Our target was a phospholipase from Streptosporangiales: MTEPATDASGPGTVVMELGPDVGALVLYTPADLDGAEIEISNDDHPGGQRTHSRVRPRHLPGATSYAAVYPGLPAGRYTIWRDRGTPAATVAVAGGRVTSCRWPE

Our starting binder was this nanobody: QVQLVESGGGLVQAGGSLRLSCAASRYLRSTDVIAWFRRAPGKEREFVAAIRISGGRTYYADSVKGRFTISRDHAKNTVSLQMNSLRPEDTAVYYCAISEEGPGVFYEAFYDYWGQGTRVTVSA

The two are predicted to dock like this:
Amino acid sequence: MTEPATDASGPGTVVMELGPDVGALVLYTPADLDGAEIEISNDDHPGGQRTHSRVRPRHLPGATSYAAVYPGLPAGRYTIWRDRGTPAATVAVAGGRVTSCRWPE
Amino acid sequence: QVQLVESGGGLVQAGGSLRLSCAASRYLRSTDVIAWFRRAPGKEREFVAAIRISGGRTYYADSVKGRFTISRDHAKNTVSLQMNSLRPEDTAVYYCAISEEGPGVFYEAFYDYWGQGTRVTVSA
């Protein structure tokens, strides 16, 4: 356990610098999933804790899209879950990259 | 919902300076990160600078370090980008963006709300 206080000013936003073994996933969804919590799991640890993210609107100039963002993922293959027991898709997350995919219909 | 409005763009000669401002429709929270991105003609949008509201930590793209300064004006609830020693390569539409309670610093995918942009043109 290391205690050099790198962010001693209070609760901080996680600063994501993607390393060789850490990536991120952006899961684009239809608008009707706005606000939904979508879980993913690492296929190398299928019984482990699932990671979840809430679908939020992204209000870019001239366009609105909807996405769940999963920062700081160990590189690997992930299952995106429709519900607790129903897989919707799989996706590979590469280290040092932001991977995008689209919610399956 | 957060609305962001950029201002301060314009035409300037190389070597000149401009100051961009970003106004938010709500008071900025300690968990917010505000960033500037830019899109030059024919290019992809790229990160320019960001500031973490808590603690005021700043981040810069390598191409602008030493020339651009991002800062917050607490009284006006704005974030500014002071752009000095401007080059023609800095010509772009500059966008302000906010990441609420998220990890967003360098990657546009982590930002929730965006302004409409302000154009900066740097003539040779």
């Amino acid at each position: 356990m290391t205690e050099p206080a790198t962010d001693a000013s209070g609760p901080g936003t996680v600063v994501m610098e993607l390393g060789p073994d850490v990536g991120a996933l952006v899961l684009y969804t239809p608008a009707d999933l706005d606000g939904a919590e979508i879980e993913i799991s690492n296929d190398d640890h299928p019984g482990g804790q699932r990671t979840h993210s809430r679908v939020r609107p992204r209000h870019l100039p001239g366009a609105t899209s909807y996405a769940a963002v999963y920062p700081g993922l160990p590189a690997g293959r992930y299952t995106i879950w429709r519900d607790r027991g129903t897989p919707a898709a799989t996706v590979a997350v590469a280290g040092g990259r932001v991977t995008s995919c689209r919610w399956p219909e | 919902q957060v609305q962001l409005v950029e201002s301060g763009g314009g035409l300037v000669q190389a070597g000149g300076s401009l100051r961009l401002s970003c106004a938010a429709s709500r008071y900025l929270r300690s968990t917010d990160v505000i960033a500037w991105f830019r899109r030059a003609p024919g290019k992809e949008r790229e990160f320019v600078a960001a500031i973490r509201i808590s603690g005021g930590r700043t981040y810069y793209a390598d191409s602008v370090k030493g020339r651009f300064t991002i800062s917050r004006d607490h009284a006006k609830n704005t974030v500014s980008l002071q752009m000095n020693s401007l080059r023609p390569e800095d010509t772009a539409v500059y966008y302000c963006a906010i990441s609420e309670e998220g990890p967003g610093v360098f990657y546009e995918a982590f930002y929730d709300y965006w302004g409409q942009g302000t154009r900066v043109t740097v003539s040779a």

Let's begin at the site, numbering each chain sequentially, with no antibody scheme. The target offered hydrophobic residues on its strands, including V15, L18, L60, V69 and V98, along with the loop prolines P61 and P71 and charged residues such as E17, R56 and R58. The binder met them mainly through CDR3: V105 lay against V15, F106 against E17, Y107 against L18 and V98, and F110 against V69 and P71, while D112 formed a salt bridge with R56. From the binder's framework, W114 rested on the target's L60 and P61.

All structures and binding outcomes here were computed, and none was backed by experiment. Each trial was built on the best design so far and compared with it.

## Trial 1: T31G/V105L

With T31G/V105L, predicted affinity stayed about the same. Binder position 31, in CDR1, had no stable contact before or after. The longer leucine at 105 traded the target's V15 for M16 and E17, and the pose shifted: binder R57 gained a salt bridge with target D7, while binder Y59 lost V15. Perhaps gains and losses cancelled. Neither edit was kept.

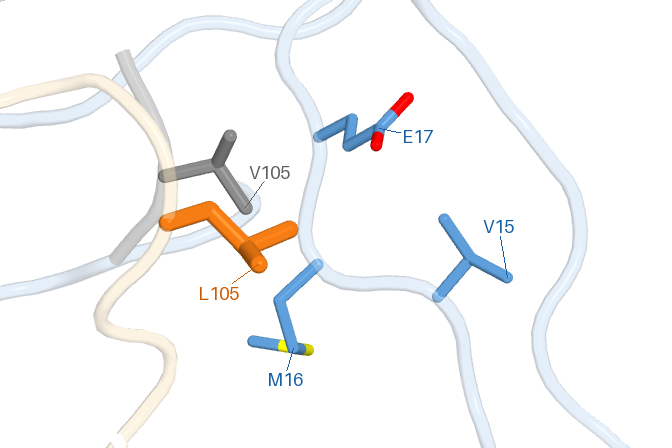
V105L is shown near target V15, M16 and E17, with the old side chain gray, the new one orange and the target's residues blue. In every panel, a dashed line is a polar contact in that particular model; only those that persist from model to model count as bonds in the text.

## Trial 2: T31S

T31S made no appreciable difference to the prediction and was set aside. Removing the methyl group left this position without a lasting contact, although elsewhere binder Y111 gained a backbone hydrogen bond to target R58.

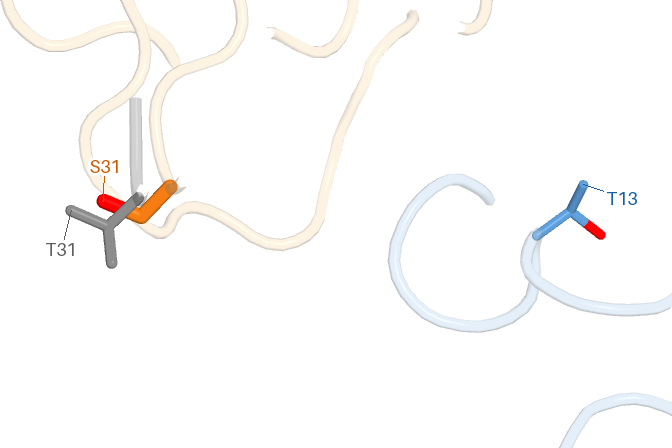
T31S is shown with target T13.

## Trial 3: Y107F

Y107F was expected neither to help nor to hurt. The tyrosine had leaned on target L18 and V98, and the tie suggested that its hydroxyl was dispensable. The variant could not be placed reliably, however, so its contacts were unknown. Tyrosine stayed.

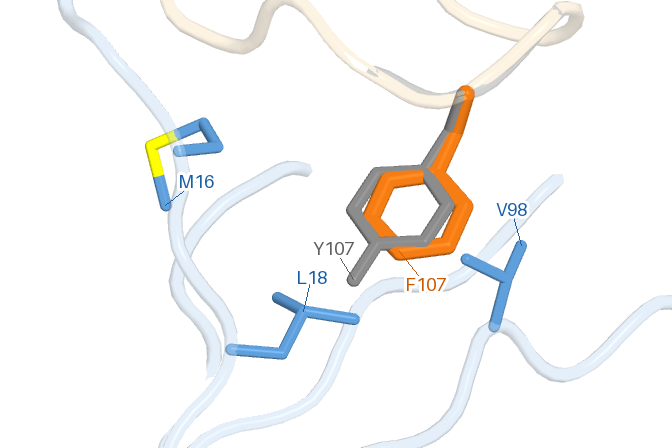
Y107F is laid onto the earlier pose, near target M16, L18 and V98.

## Trial 4: Y111K

Predicted affinity decreased with Y111K, and it was dropped. This CDR3 tyrosine had only grazed target R58, and the lysine variant had no dependable pose. A positive charge near an arginine might have been unwelcome, or the missing ring might have mattered.

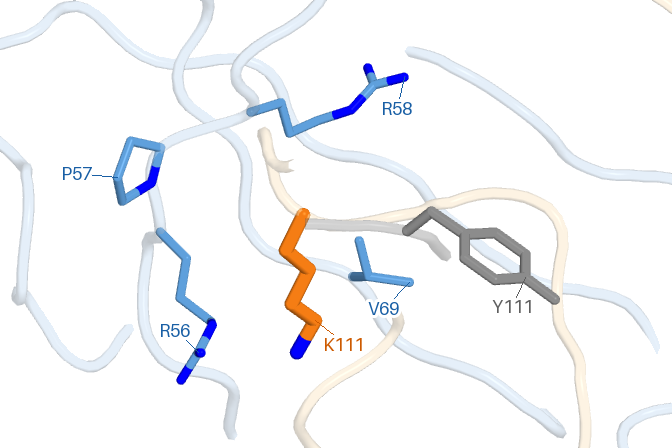
Y111K is overlaid on the earlier pose, with target R56, P57, R58 and V69.

## Trial 5: S54N

S54N left predicted affinity essentially unchanged and was not retained. The CDR2 serine had just brushed target S9, and asparagine found no regular partner, so little seemed to be at stake.

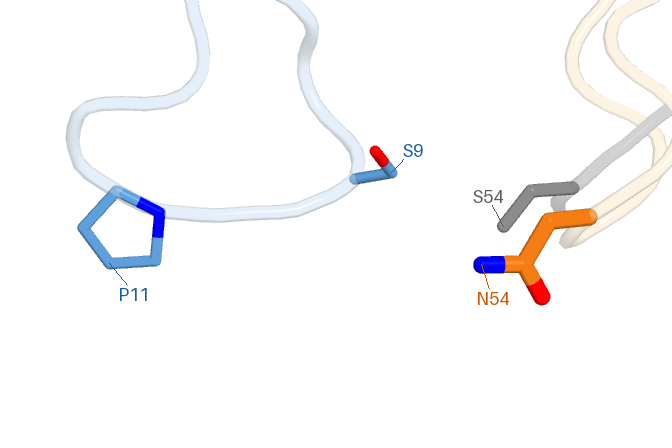
S54N appears with target S9 and P11.

## Trial 6: Y111D

Y111D was expected to hurt, and the starting design stood. The tyrosine's faint contact with target R58 again gave way to an uncertain pose. Notice that both charges had now fared worse here. That pointed to loss of the ring, or a cost of charge in general, more than to simple repulsion.

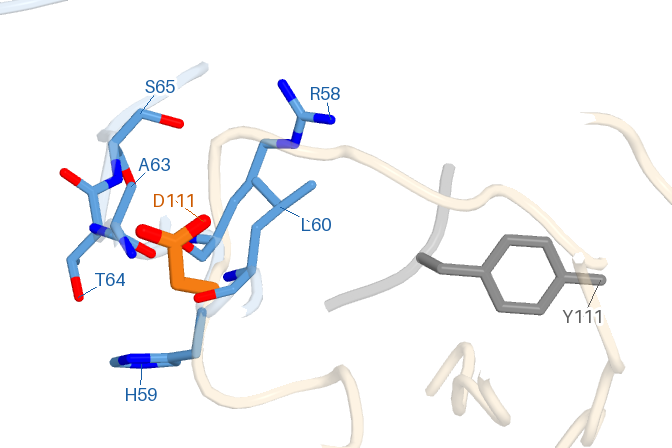
Y111D is placed on the earlier pose, near target R58, H59 and L60.

## Trial 7: S99D/Y107H

S99D/Y107H increased predicted affinity and became the best design so far. Position 99, in CDR3, made no persistent contact as either residue. The smaller ring at 107 kept target V98 and exchanged L18 for V26, while the pose moved and binder F106 picked up target M16. Histidine may have fitted this patch better, but we could not divide the credit between the edits.

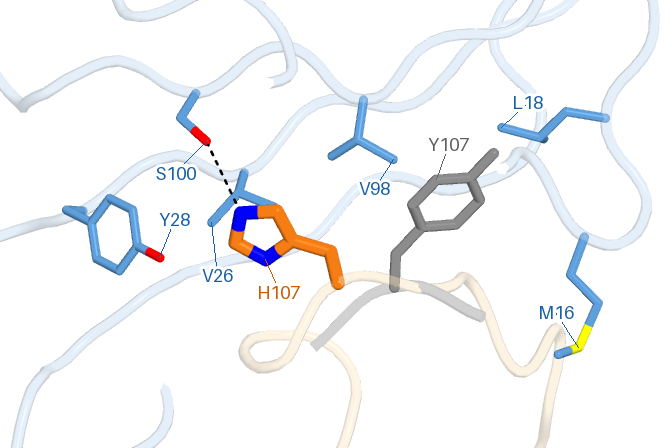
Y107H is shown among target M16, L18, V26 and V98.

## Trial 8: F106M/H107V

F106M/H107V decreased predicted affinity and was discarded. Binder F106 had covered target V15 and M16, and H107 had covered V26 and V98. Without those rings, no clear pose emerged. A flexible methionine and a short valine may have matched these surfaces poorly, though either edit could have been responsible.

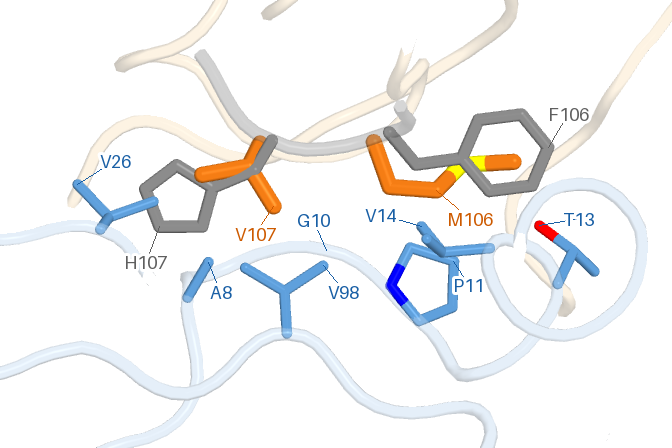
F106M/H107V is shown with target residues including T13, V14, V26 and V98.

## Trial 9: F110T

With F110T, predicted affinity decreased, so phenylalanine remained. Its ring had sat against target V69 and P71, whereas the threonine variant could not be positioned with confidence. A small, polar side chain probably covered that hydrophobic surface less well.

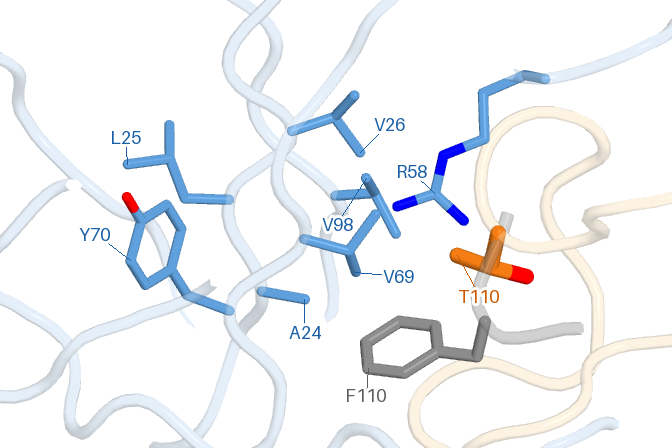
F110T appears among target A24, V26, V69 and Y70.

## Trial 10: H107T/D112Y

The pair H107T/D112Y was expected to hurt and went no further. It removed the binder's ring from target V26 and V98, as well as the aspartate that by now formed salt bridges with target R56 and R58. Either loss was a plausible cause, and the new pose was too uncertain to say more.

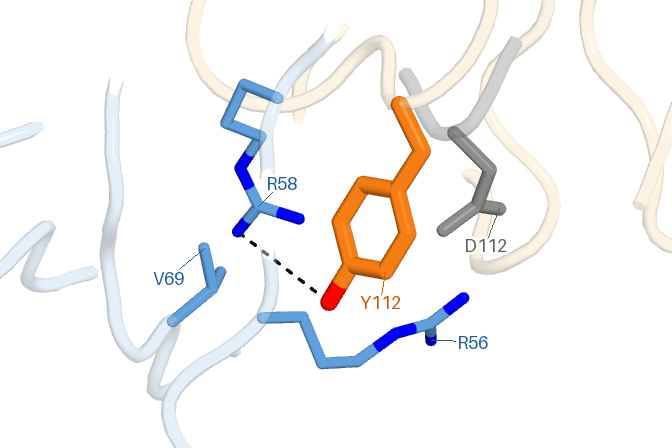
D112Y is shown with target R56, R58 and V69.

## Trial 11: F110E/Y111R

Predicted affinity decreased sharply with F110E/Y111R, which was rejected. Binder F110 had rested on target V69 and P71, and Y111 had skimmed M16 and R58. The variant had no trustworthy pose. Replacing neighbouring rings with charges probably suited this largely nonpolar patch badly, in line with the earlier single edits at both positions.

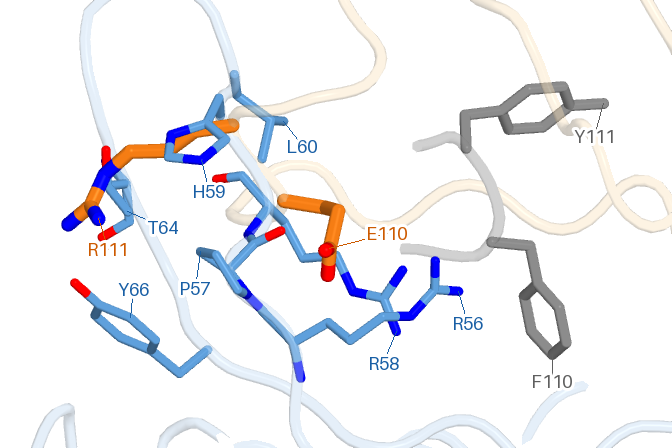
F110E/Y111R is laid onto the earlier pose, near target R56, R58, L60 and Y66.

## Trial 12: Y111F

Y111F brought a large increase in predicted affinity and was carried forward. Curiously, tyrosine had hardly reached target M16 and R58, and phenylalanine held no steady contact at all. But the pose shifted: binder R45, in the framework, gained a hydrogen bond to the backbone of target P61, and binder V105 met target A24. Given the results with lysine and aspartate, a nonpolar ring here may have helped indirectly, by shaping CDR3.

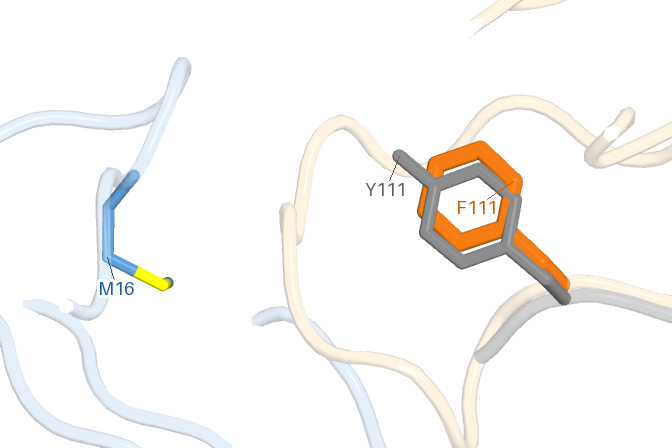
Y111F is shown with target M16.

## Trial 13: T31N

T31N was expected to help, and it joined the best design so far. Neither threonine nor asparagine engaged the target consistently, although binder V105 gained contact with target P71. The contacts did not explain why asparagine helped where serine had not.

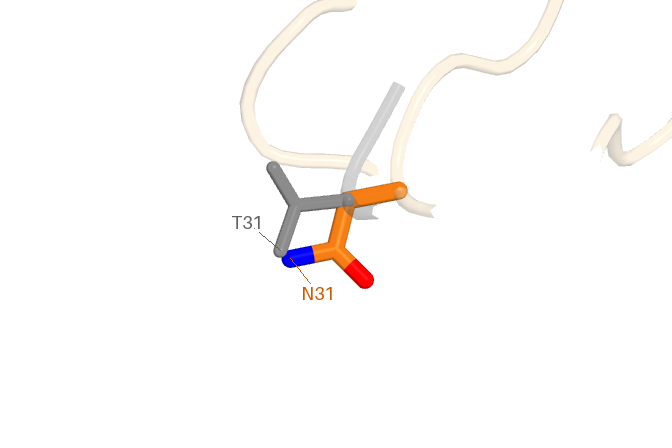
T31N is shown with no target residue close enough to draw.

## Trial 14: Y59N/A109D

Y59N/A109D greatly decreased predicted affinity and was dropped. In CDR2, Y59 had both pressed against target E17 and hydrogen-bonded to it, while asparagine merely grazed V14. In CDR3, aspartate at 109 kept alanine's contact with target V26 and its backbone hydrogen bond to R58, adding packing and a hydrogen bond with Y28. Losing the hold on E17, or putting a charge against V26, may have outweighed those additions.

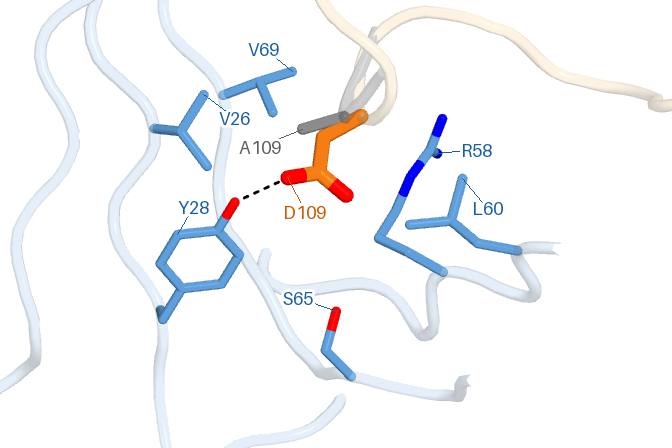
A109D appears with target V26, Y28 and R58.

## Trial 15: V105K/F106Q

V105K/F106Q was expected to hurt badly, and neither edit was kept. In a shifted pose, lysine at 105 left target A24 for V15, stayed on P71, hydrogen-bonded to that proline's backbone and formed a salt bridge with E17. Glutamine at 106 touched target V14 and M16, giving up phenylalanine's packing and backbone pairing with V15.

Elsewhere, binder D112 regained its salt bridge with target R56, but binder R52 lost its salt bridge with E17, and Y59 its hydrogen bond. The lysine may simply have displaced E17's existing partners, though its effect could not be separated from the glutamine's.

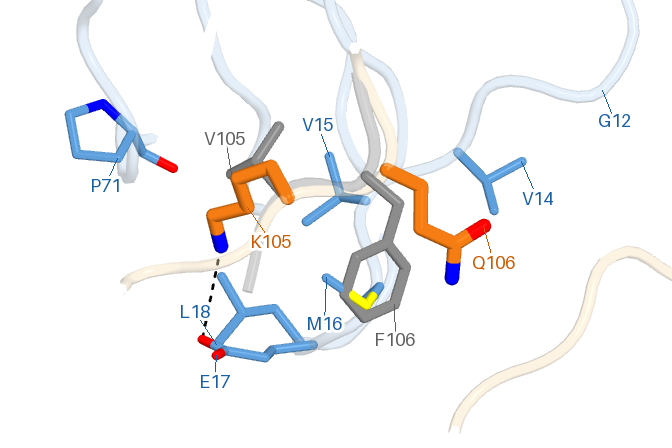
V105K/F106Q is shown with target V14, V15, M16, E17 and P71.

## Trial 16: A109V

Predicted affinity held roughly level with A109V, so alanine stayed. Valine kept target V26 and added packing against Y28 and R58, but lacked the backbone hydrogen bond to R58. Meanwhile binder V105 exchanged target P71 for M16, and F106 reached E17. It looked like an even trade.

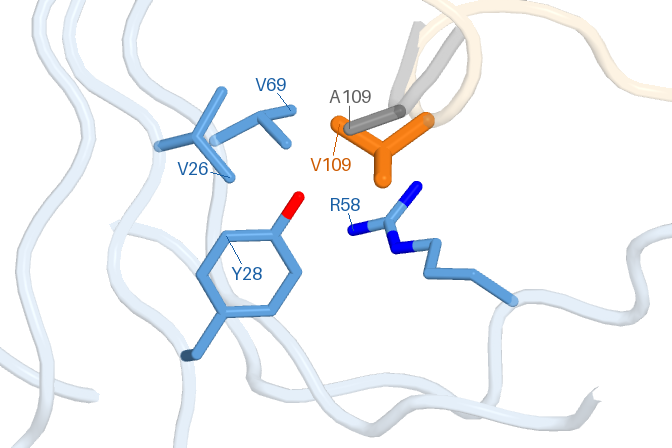
A109V appears with target V26, Y28, R58 and V69.

## Trial 17: F110I

F110I produced a steep decrease in predicted affinity and was rejected. By now the binder's ring nestled among target A24, V26, V69, Y70 and P71, and isoleucine reached only V69. Together with the threonine result, this suggested that the pocket needed a broad, flat side chain, and that being hydrophobic was not enough.

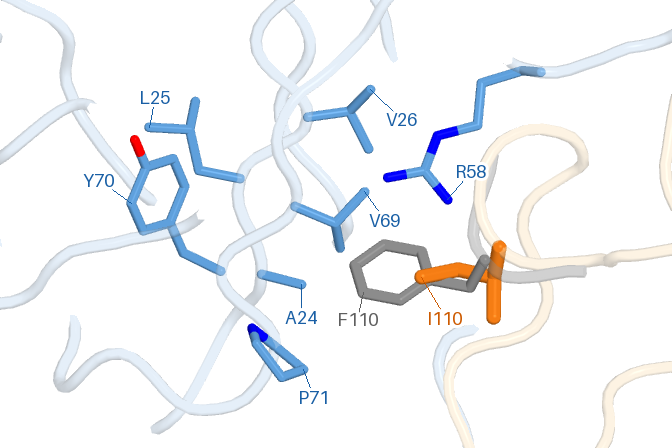
F110I is shown among target A24, V26, V69, Y70 and P71.

## Trial 18: P103I

P103I had little effect on predicted affinity and was not adopted. Both side chains at this CDR3 position lay against target P71, although binder V105 lost its own contact there. Either nonpolar residue seemed adequate.

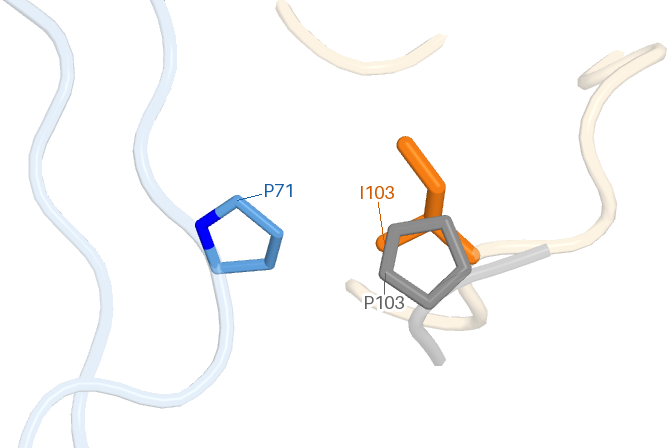
P103I is shown beside target P71.

## What this target wanted

The overall best design came from trial 13 and carried T31N/S99D/Y107H/Y111F. Its modelled interface was confident, and its predicted affinity was far above that of the start.

Here was its sequence: QVQLVESGGGLVQAGGSLRLSCAASRYLRSNDVIAWFRRAPGKEREFVAAIRISGGRTYYADSVKGRFTISRDHAKNTVSLQMNSLRPEDTAVYYCAIDEEGPGVFHEAFFDYWGQGTRVTVSA

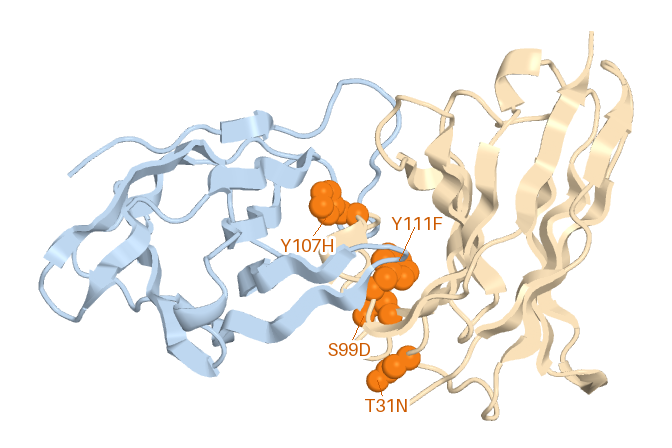
The whole final complex is shown with the target pale blue, the binder pale orange and the side chains that differ from the start as orange spheres.

So what should we take away? The predictions favored a CDR3 that spread nonpolar side chains over the target's strands. The clearest case was binder F110, whose ring sat among target A24, V26, V69, Y70 and P71. Around it, binder P103 and V105 covered P71, A109 met V26, H107 met V98, and F106 lay on V15. Positions 103 and 109 each tolerated another nonpolar residue. Rings seemed preferable at 106 and 107, though they were removed only in paired edits.

Polar contacts framed that core. The backbones of binder G104, F106 and A109 hydrogen-bonded to target E17, V15 and R58 respectively, and CDR2 offered E17 a positive charge from R52 and a hydrogen bond from Y59. At the target's L60 and P61, binder E108 and the framework rings Y95 and W114 supplied packing and R45 a hydrogen bond, while framework F47 rested on target T13.

The predictions also favored phenylalanine at binder position 111 and asparagine at 31, neither in steady contact with the target, so such positions deserved attention too. They argued against smaller or polar residues at 110, against charge at 111, and against edits that added polar contacts while disturbing the existing hold on the target's V15 or E17.